Mutating a nanobody against an archaeal epimerase/dehydratase domain protein

The target was an NAD-dependent epimerase/dehydratase domain-containing protein from a Methanosarcinales archaeon.

Target sequence: MNNYFQGAYKGKRILITGHTGFKGSWLSLWLKEIGADIIGYALEPPTKPNLFEALSLGEKITHIIGDVRNEEHLLSVFEKYKP

Starting nanobody, numbered sequentially rather than by an antibody scheme: DVQLVESGGGLVQAGGSLRLSCAASGFTFSDYNMYWGRQAPGKGREWVSGIRAGSGATAYASSVKGRFTISRDNAKNTLYLQMNNLKPEDTALYYCVKINGLRIGDIEIFDLDGYWGQGTQVTVSS

Here is the predicted structure of the unmutated complex.
């Protein structure tokens, strides 16, 4: 399960697209809990109410508003969070 | 074993061109987004360009857009970077980078640390 994700992501800088959606919000929180540094990249939360706001994820992770279809903008996020 | 072997670097006059190649092995090349990174002397690493698996969509850092072209040949497991109108500030060690990632439905997860090759030196003289 289980240890694959912990081994792959613990201590890593992880960019997650879609972190403002329901599944994305849970995944973001879970990866943060196992020790990953999370950078979220997505459009505004799609619903009201939504899990992203209920979990206060904007205060817990780095949160960037952007469209995943805009490859240039997504690369600019990579530049900002340099390897 | 994953291996990324860059080649094609060298010394070139400002305004010149070079084409970098990256031979990839040890993984299913066509399944992975691939990137070029570089590191200038005394500076940190920076992203240069990327190309997605599947769609082949490309992106470029603002400093190289219009001058550099990334491409891939999945049949040859090779990533390319065509560099035109080179400037002294392009001088750097250029790396081929494999970004490990996972898609879960509409969600993509990227390991921003990546797997970096050994690099190929590009030196642009004025």

All structures and binding outcomes here were computed, and none was measured.

Round 1 changed the binder's T to H at position 58 in CDR2, where threonine grazed target E71 and E72. The variant ranked about level with the start, which remained the reference. H58 only brushed target L75, suggesting that neither side chain contributed much directly.

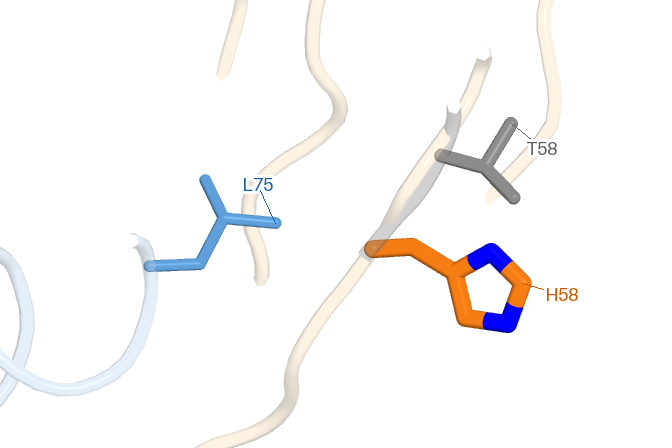
T to H at position 58 near target L75, with the old side chain gray, the new one orange and the target blue. Here and below, any dashes link polar atoms that lie close in one sampled model; the text goes by what most predictions agree on, which may be fewer bonds.

Round 2 combined Y to M at position 35 in CDR1 with I to Y at position 107 in CDR3. Y35 had rested on target L75 and F78, and I107 on target I16, K23 and G24. Predicted binding was far worse. No reliable pose emerged, so crowding by the larger tyrosine was only a guess.

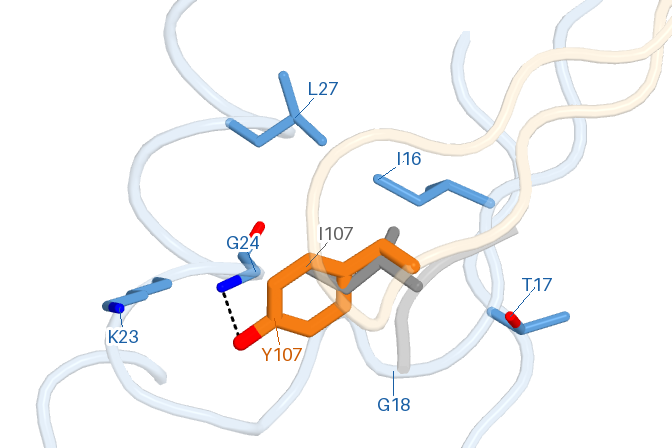
I to Y at position 107, with target I16, K23, G24 and L27.

Round 3 made Y to G at position 35 and, in CDR3, I to R at position 104 and L to A at position 112. Y35 had contacted target L75 and F78, and I104 had grazed target L27. L112 had paired backbones with target R13 and lain against R13, L15 and F78. The design ranked far worse and could not be placed confidently. Shortening L112 may have removed important hydrophobic packing, though that mutation was not isolated.

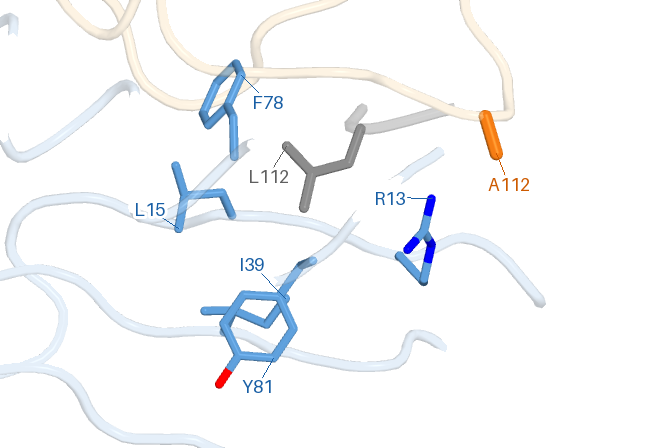
L to A at position 112, laid onto the earlier pose beside target R13, L15 and F78.

Round 4 tried A to Q at position 59 in CDR2, with D to F at position 106 and F to M at position 110 in CDR3. A59 had touched target E71, E72 and L75, and D106 had skimmed target T17. F110 had paired backbones with target L15 and packed against L15 and F78. The ranking hardly moved, and the reference stayed. Q59 hydrogen-bonded to target E71, F106 remained peripheral, and M110 kept target L15 but lost F78. Gains and losses may have cancelled.

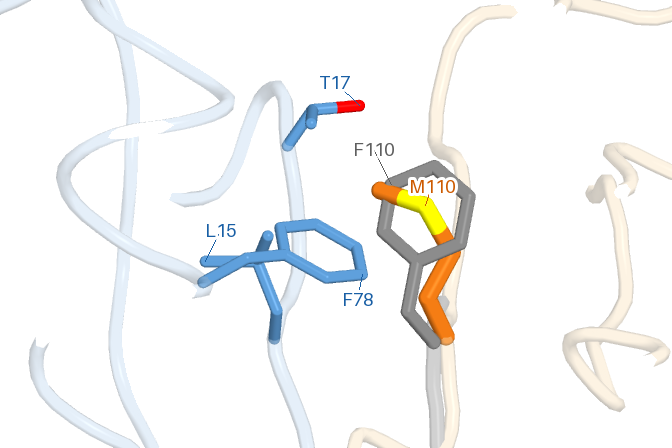
F to M at position 110, with target L15, T17 and F78.

Round 5 changed only F to R at position 110, replacing the ring that lay against target L15 and F78. This variant was predicted to bind far worse and had no dependable pose. Since methionine had been tolerated, the likely problem was a charge on a hydrophobic patch.

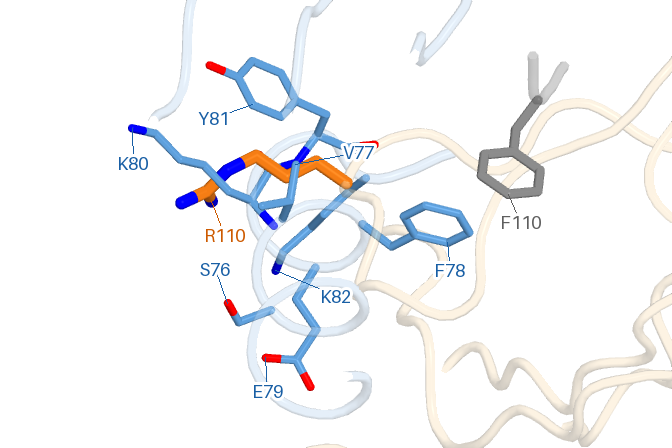
F to R at position 110, overlaid on the earlier pose, with target F78, E79 and Y81.

Round 6 made D to E at position 111 in CDR3, where aspartate formed a salt bridge with target K12. It ranked better and became the reference. E111 kept the bridge and added packing against target K12 and I14, plausibly through the reach of its extra methylene. In the binder's framework, W47 gained target L75, although E46 came near the like charge of target E79.

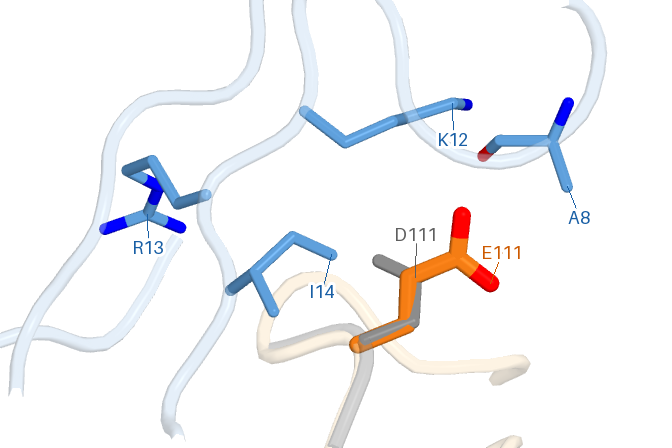
D to E at position 111, with target K12 and I14.

Round 7 tested E to S at position 108 in CDR3. Glutamate had packed against target T17 while its backbone hydrogen-bonded to that residue. The variant ranked worse. S108 kept the hydrogen bonds but lost the packing, and binder F110 lost target F78, suggesting that the longer side chain helped seat the loop.

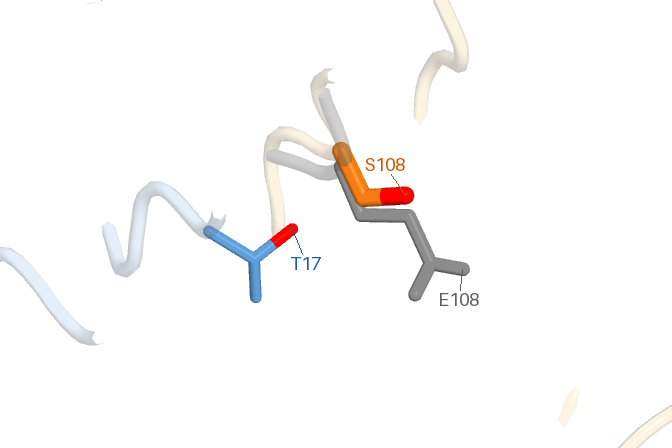
E to S at position 108, beside target T17.

Round 8 paired I to T at position 107 with E to T at position 108. I107 had lain against target K23 and G24, and E108 against target T17. The pair was predicted to bind worse. T107 hydrogen-bonded to the target backbone at G18 and G24 but lost K23, while T108 kept only its backbone pairing with target T17. The new polar bonds apparently did not repay the lost contacts.

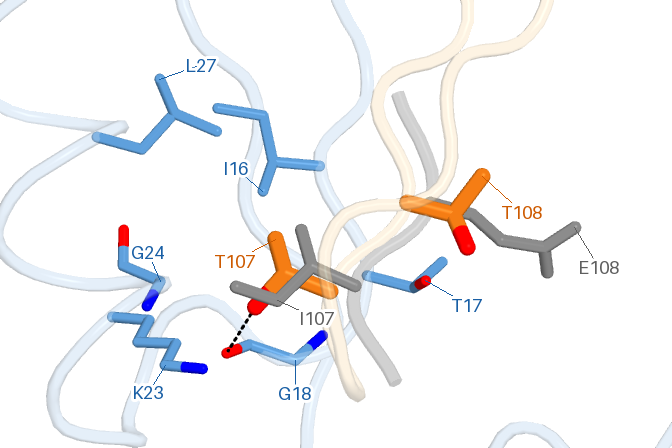
I to T at position 107 and E to T at position 108, with target T17, G18, K23 and G24.

Round 9 altered CDR2 with R to L at position 52, A to P at position 57 and T to S at position 58. R52 had formed a salt bridge with target E71, which A57 touched and T58 grazed. The result ranked below the reference. L52 packed against target E71 and L75, P57 stayed on E71, and S58 brushed L75. Losing the salt bridge was a likely cost, though binder Y35 also lost its packing.

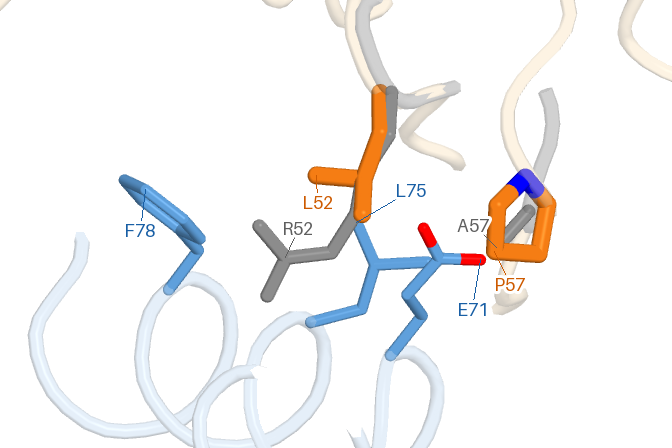
R to L at position 52 and A to P at position 57 near target E71, L75 and F78, with the old binder laid onto the new pose.

Round 10 introduced Y to L at position 35, A to V at position 59 and F to Y at position 110. On the target, Y35 had touched L75 and F78, A59 had touched E71, E72 and L75, and F110 had touched L15 and F78. Predicted binding worsened. L35 made no lasting contact and V59 kept only target L75, while Y110 preserved phenylalanine's contacts. Thinner packing on the target helix or the cost of burying a hydroxyl could have been responsible.

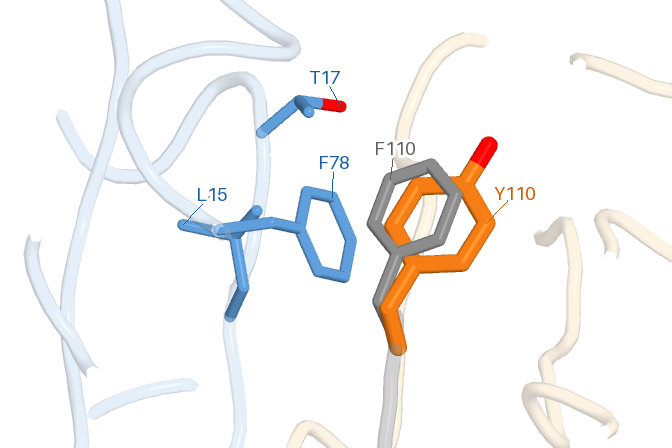
F to Y at position 110, with target L15, T17 and F78.

Round 11 changed I to H at position 109, a CDR3 residue lying against target Y9 and L27. The design ranked far worse, and its pose was uncertain. A polar imidazole probably suited this hydrophobic surface poorly.

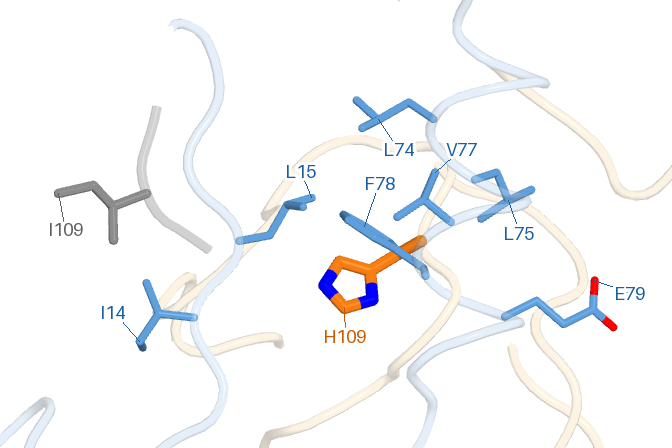
I to H at position 109, superimposed on the earlier pose, with target I14, L15, L75 and F78.

Round 12 combined A to H at position 59, I to F at position 109 and E to M at position 111. A59 had contacted target E71, E72 and L75, I109 target Y9 and L27, and E111 target K12 and I14. It ranked worse. F109 added target I14 and I16, and M111 added target Y9, but the salt bridge to K12 vanished and H59 held only target L75. The extra hydrophobic contact seemingly fell short of offsetting those losses.

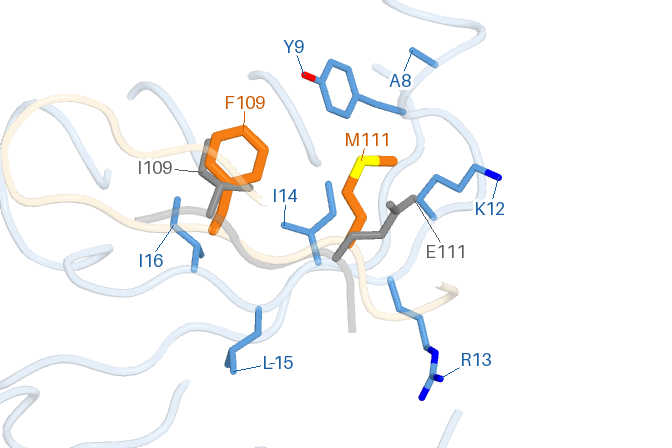
I to F at position 109 and E to M at position 111, with target Y9, K12, I14 and I16.

Round 13 made I to W at position 107 and E to Y at position 111. I107 had sat on target K23 and G24, while E111 bridged to target K12 and touched I14. The variant was predicted to bind worse. W107 spread onto target G18 and L27, Y111 lay against target Y9 and I14, and binder D113 took over the K12 bridge. Binder W47 lost its hydrogen bond to target F78, hinting that the bulky rings shifted the fit.

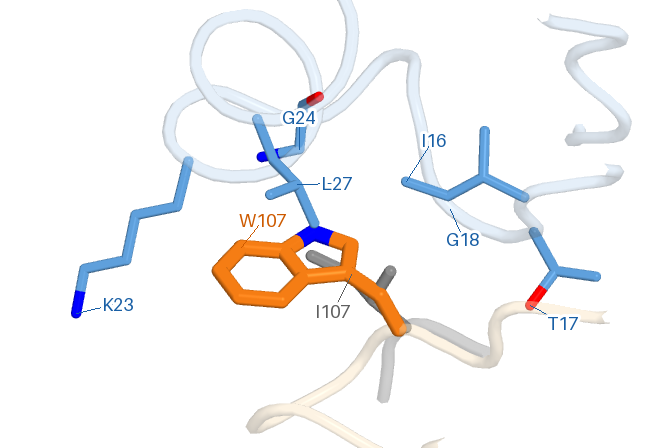
I to W at position 107, with target G18, K23, G24 and L27.

Round 14 brought back T to H at position 58, alongside G to P at position 114 in CDR3. T58 had skimmed target E71 and E72, and G114 had no consistent contact. This design ranked better and became the reference. H58 merely grazed target E71, and P114 stayed off the target. Binder K65 gained target E72, while binder D113 lost its bridge to target R13. The contacts did not explain the gain. As H58 alone had been neutral earlier, proline may have helped by stiffening the loop.

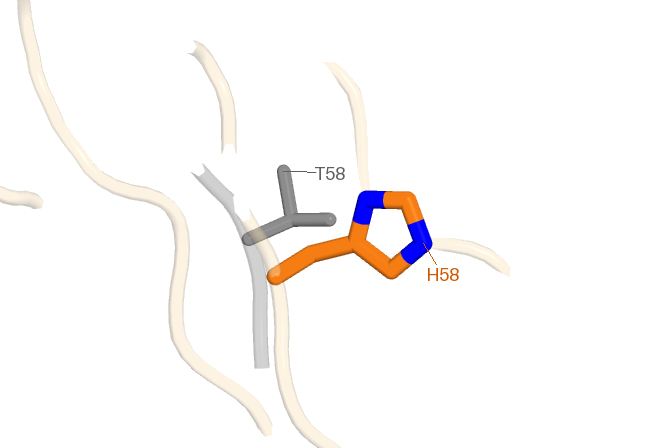
T to H at position 58, with no target residue near enough to draw.

Round 15 applied Y to G at position 35, E to D at position 111 and D to N at position 113 in CDR3. In the reference, Y35 touched target L75 and F78, E111 now touched only target Y9, and D113 touched target P83. The variant was predicted to bind better, and all three mutations were carried forward. D111 restored the salt bridge to target K12, G35 made no stable contact, and N113 only brushed P83. Binder L112 gained target Y81 and P83. The recovered bridge and broader leucine packing may have helped, and G35 alone now seemed unlikely to explain round 3.

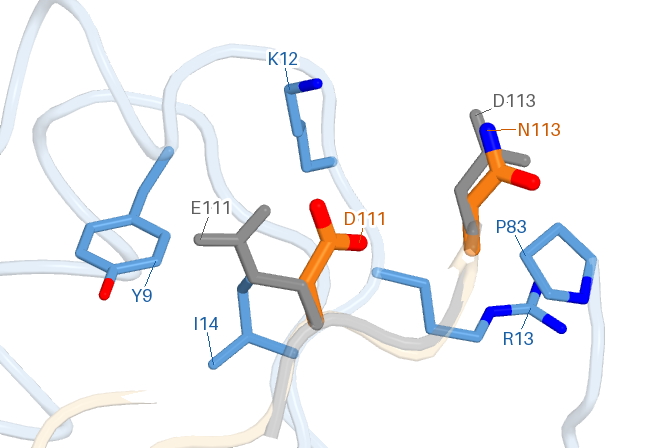
E to D at position 111 and D to N at position 113, with target Y9, K12 and P83.

Round 16 tested R to S at position 52. Arginine had packed and formed a salt bridge with target E71, and hydrogen-bonded to the backbone of target V68. The ranking was far worse, with no trustworthy pose. Serine presumably lacked the reach and charge for these contacts, consistent with the leucine variant in round 9.

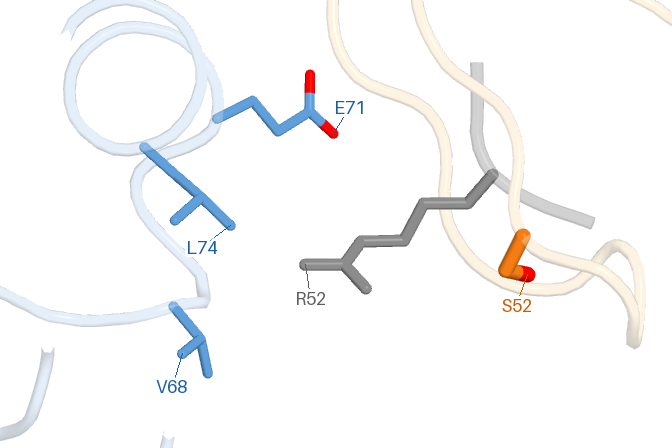
R to S at position 52, with target V68, E71 and L74.

Round 17 combined I to V at position 107, F to Y at position 110 and N to R at position 113. I107 had covered target K23, G24 and L27, F110 had covered target L15, T17 and F78, and N113 had grazed target P83. It was predicted to bind far worse. Without a confident pose the cause stayed unresolved, although both designs carrying Y110 had now lost ground.

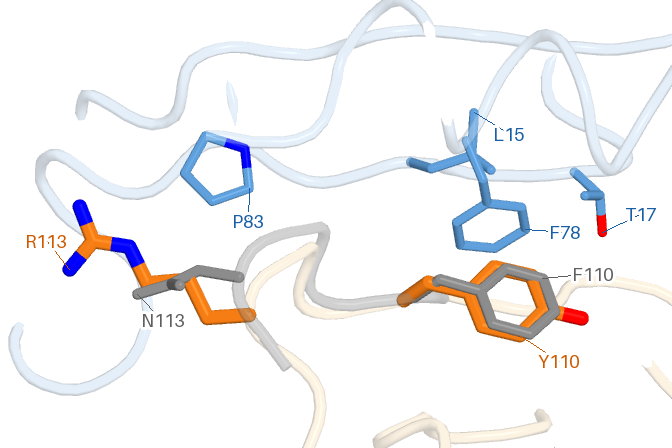
F to Y at position 110 and N to R at position 113, with target L15, T17, F78 and P83.

Round 18 made A to H at position 59 and L to W at position 102 in CDR3. A59 had nestled against target E71, E72 and L75, and L102 against target F5. The design ranked far worse. H59 again kept only target L75, and W102 contacted target Y9 instead of F5. Binder R52 lost its bond to target V68, and binder K65 lost target E72. The rigid histidine ring may have displaced CDR2 where flexible glutamine had fitted, but its effect was inseparable from tryptophan's.

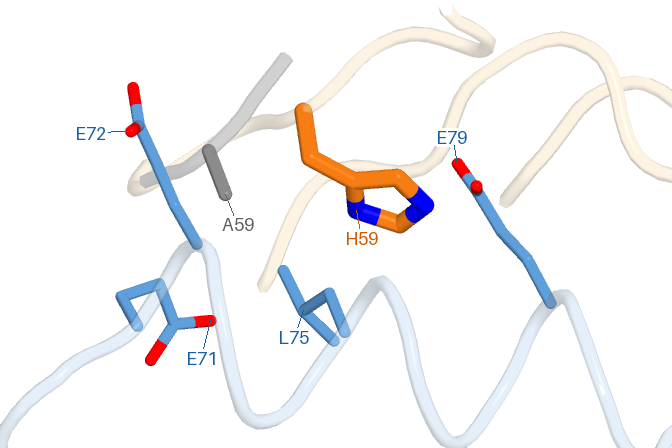
A to H at position 59, with target E71, E72 and L75.

The best design came from round 15 and ranked far better than the start, with a confidently predicted interface. It carried G35, H58, N113 and P114, with position 111 back at aspartate.

Final sequence: DVQLVESGGGLVQAGGSLRLSCAASGFTFSDYNMGWGRQAPGKGREWVSGIRAGSGAHAYASSVKGRFTISRDNAKNTLYLQMNNLKPEDTALYYCVKINGLRIGDIEIFDLNPYWGQGTQVTVSS

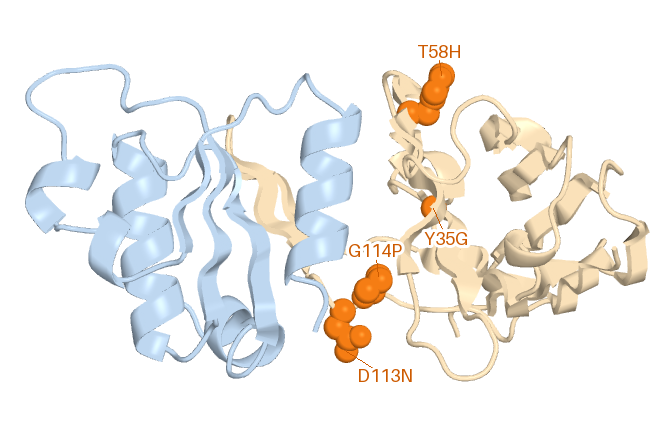
The final complex, with the target pale blue, the binder pale orange and side chains that differ from the start as orange spheres.

The predictions favored a CDR3 that paired with a target strand, using the backbones of binder E108, F110 and L112 against target T17, L15 and R13. Along it they preferred hydrophobic side chains: I107 on target K23, G24 and L27, I109 on target Y9 and L27, and F110 and L112 on target L15 and F78. They also favored an acid at binder position 111 near target K12, arginine at 52 for target E71, and binder W47 and a small A59 against the helix bearing target L75. Proline at 114 possibly helped indirectly.

The clearest things to avoid, judging from single mutations, were arginine at binder position 110, histidine at 109, and serine at 52 or, less severely, 108. Aromatic rings at 107, histidine at 59 and tyrosine at 110 were disfavored too, but were seen only alongside other mutations. Added bulk often brought new contacts without better predicted binding.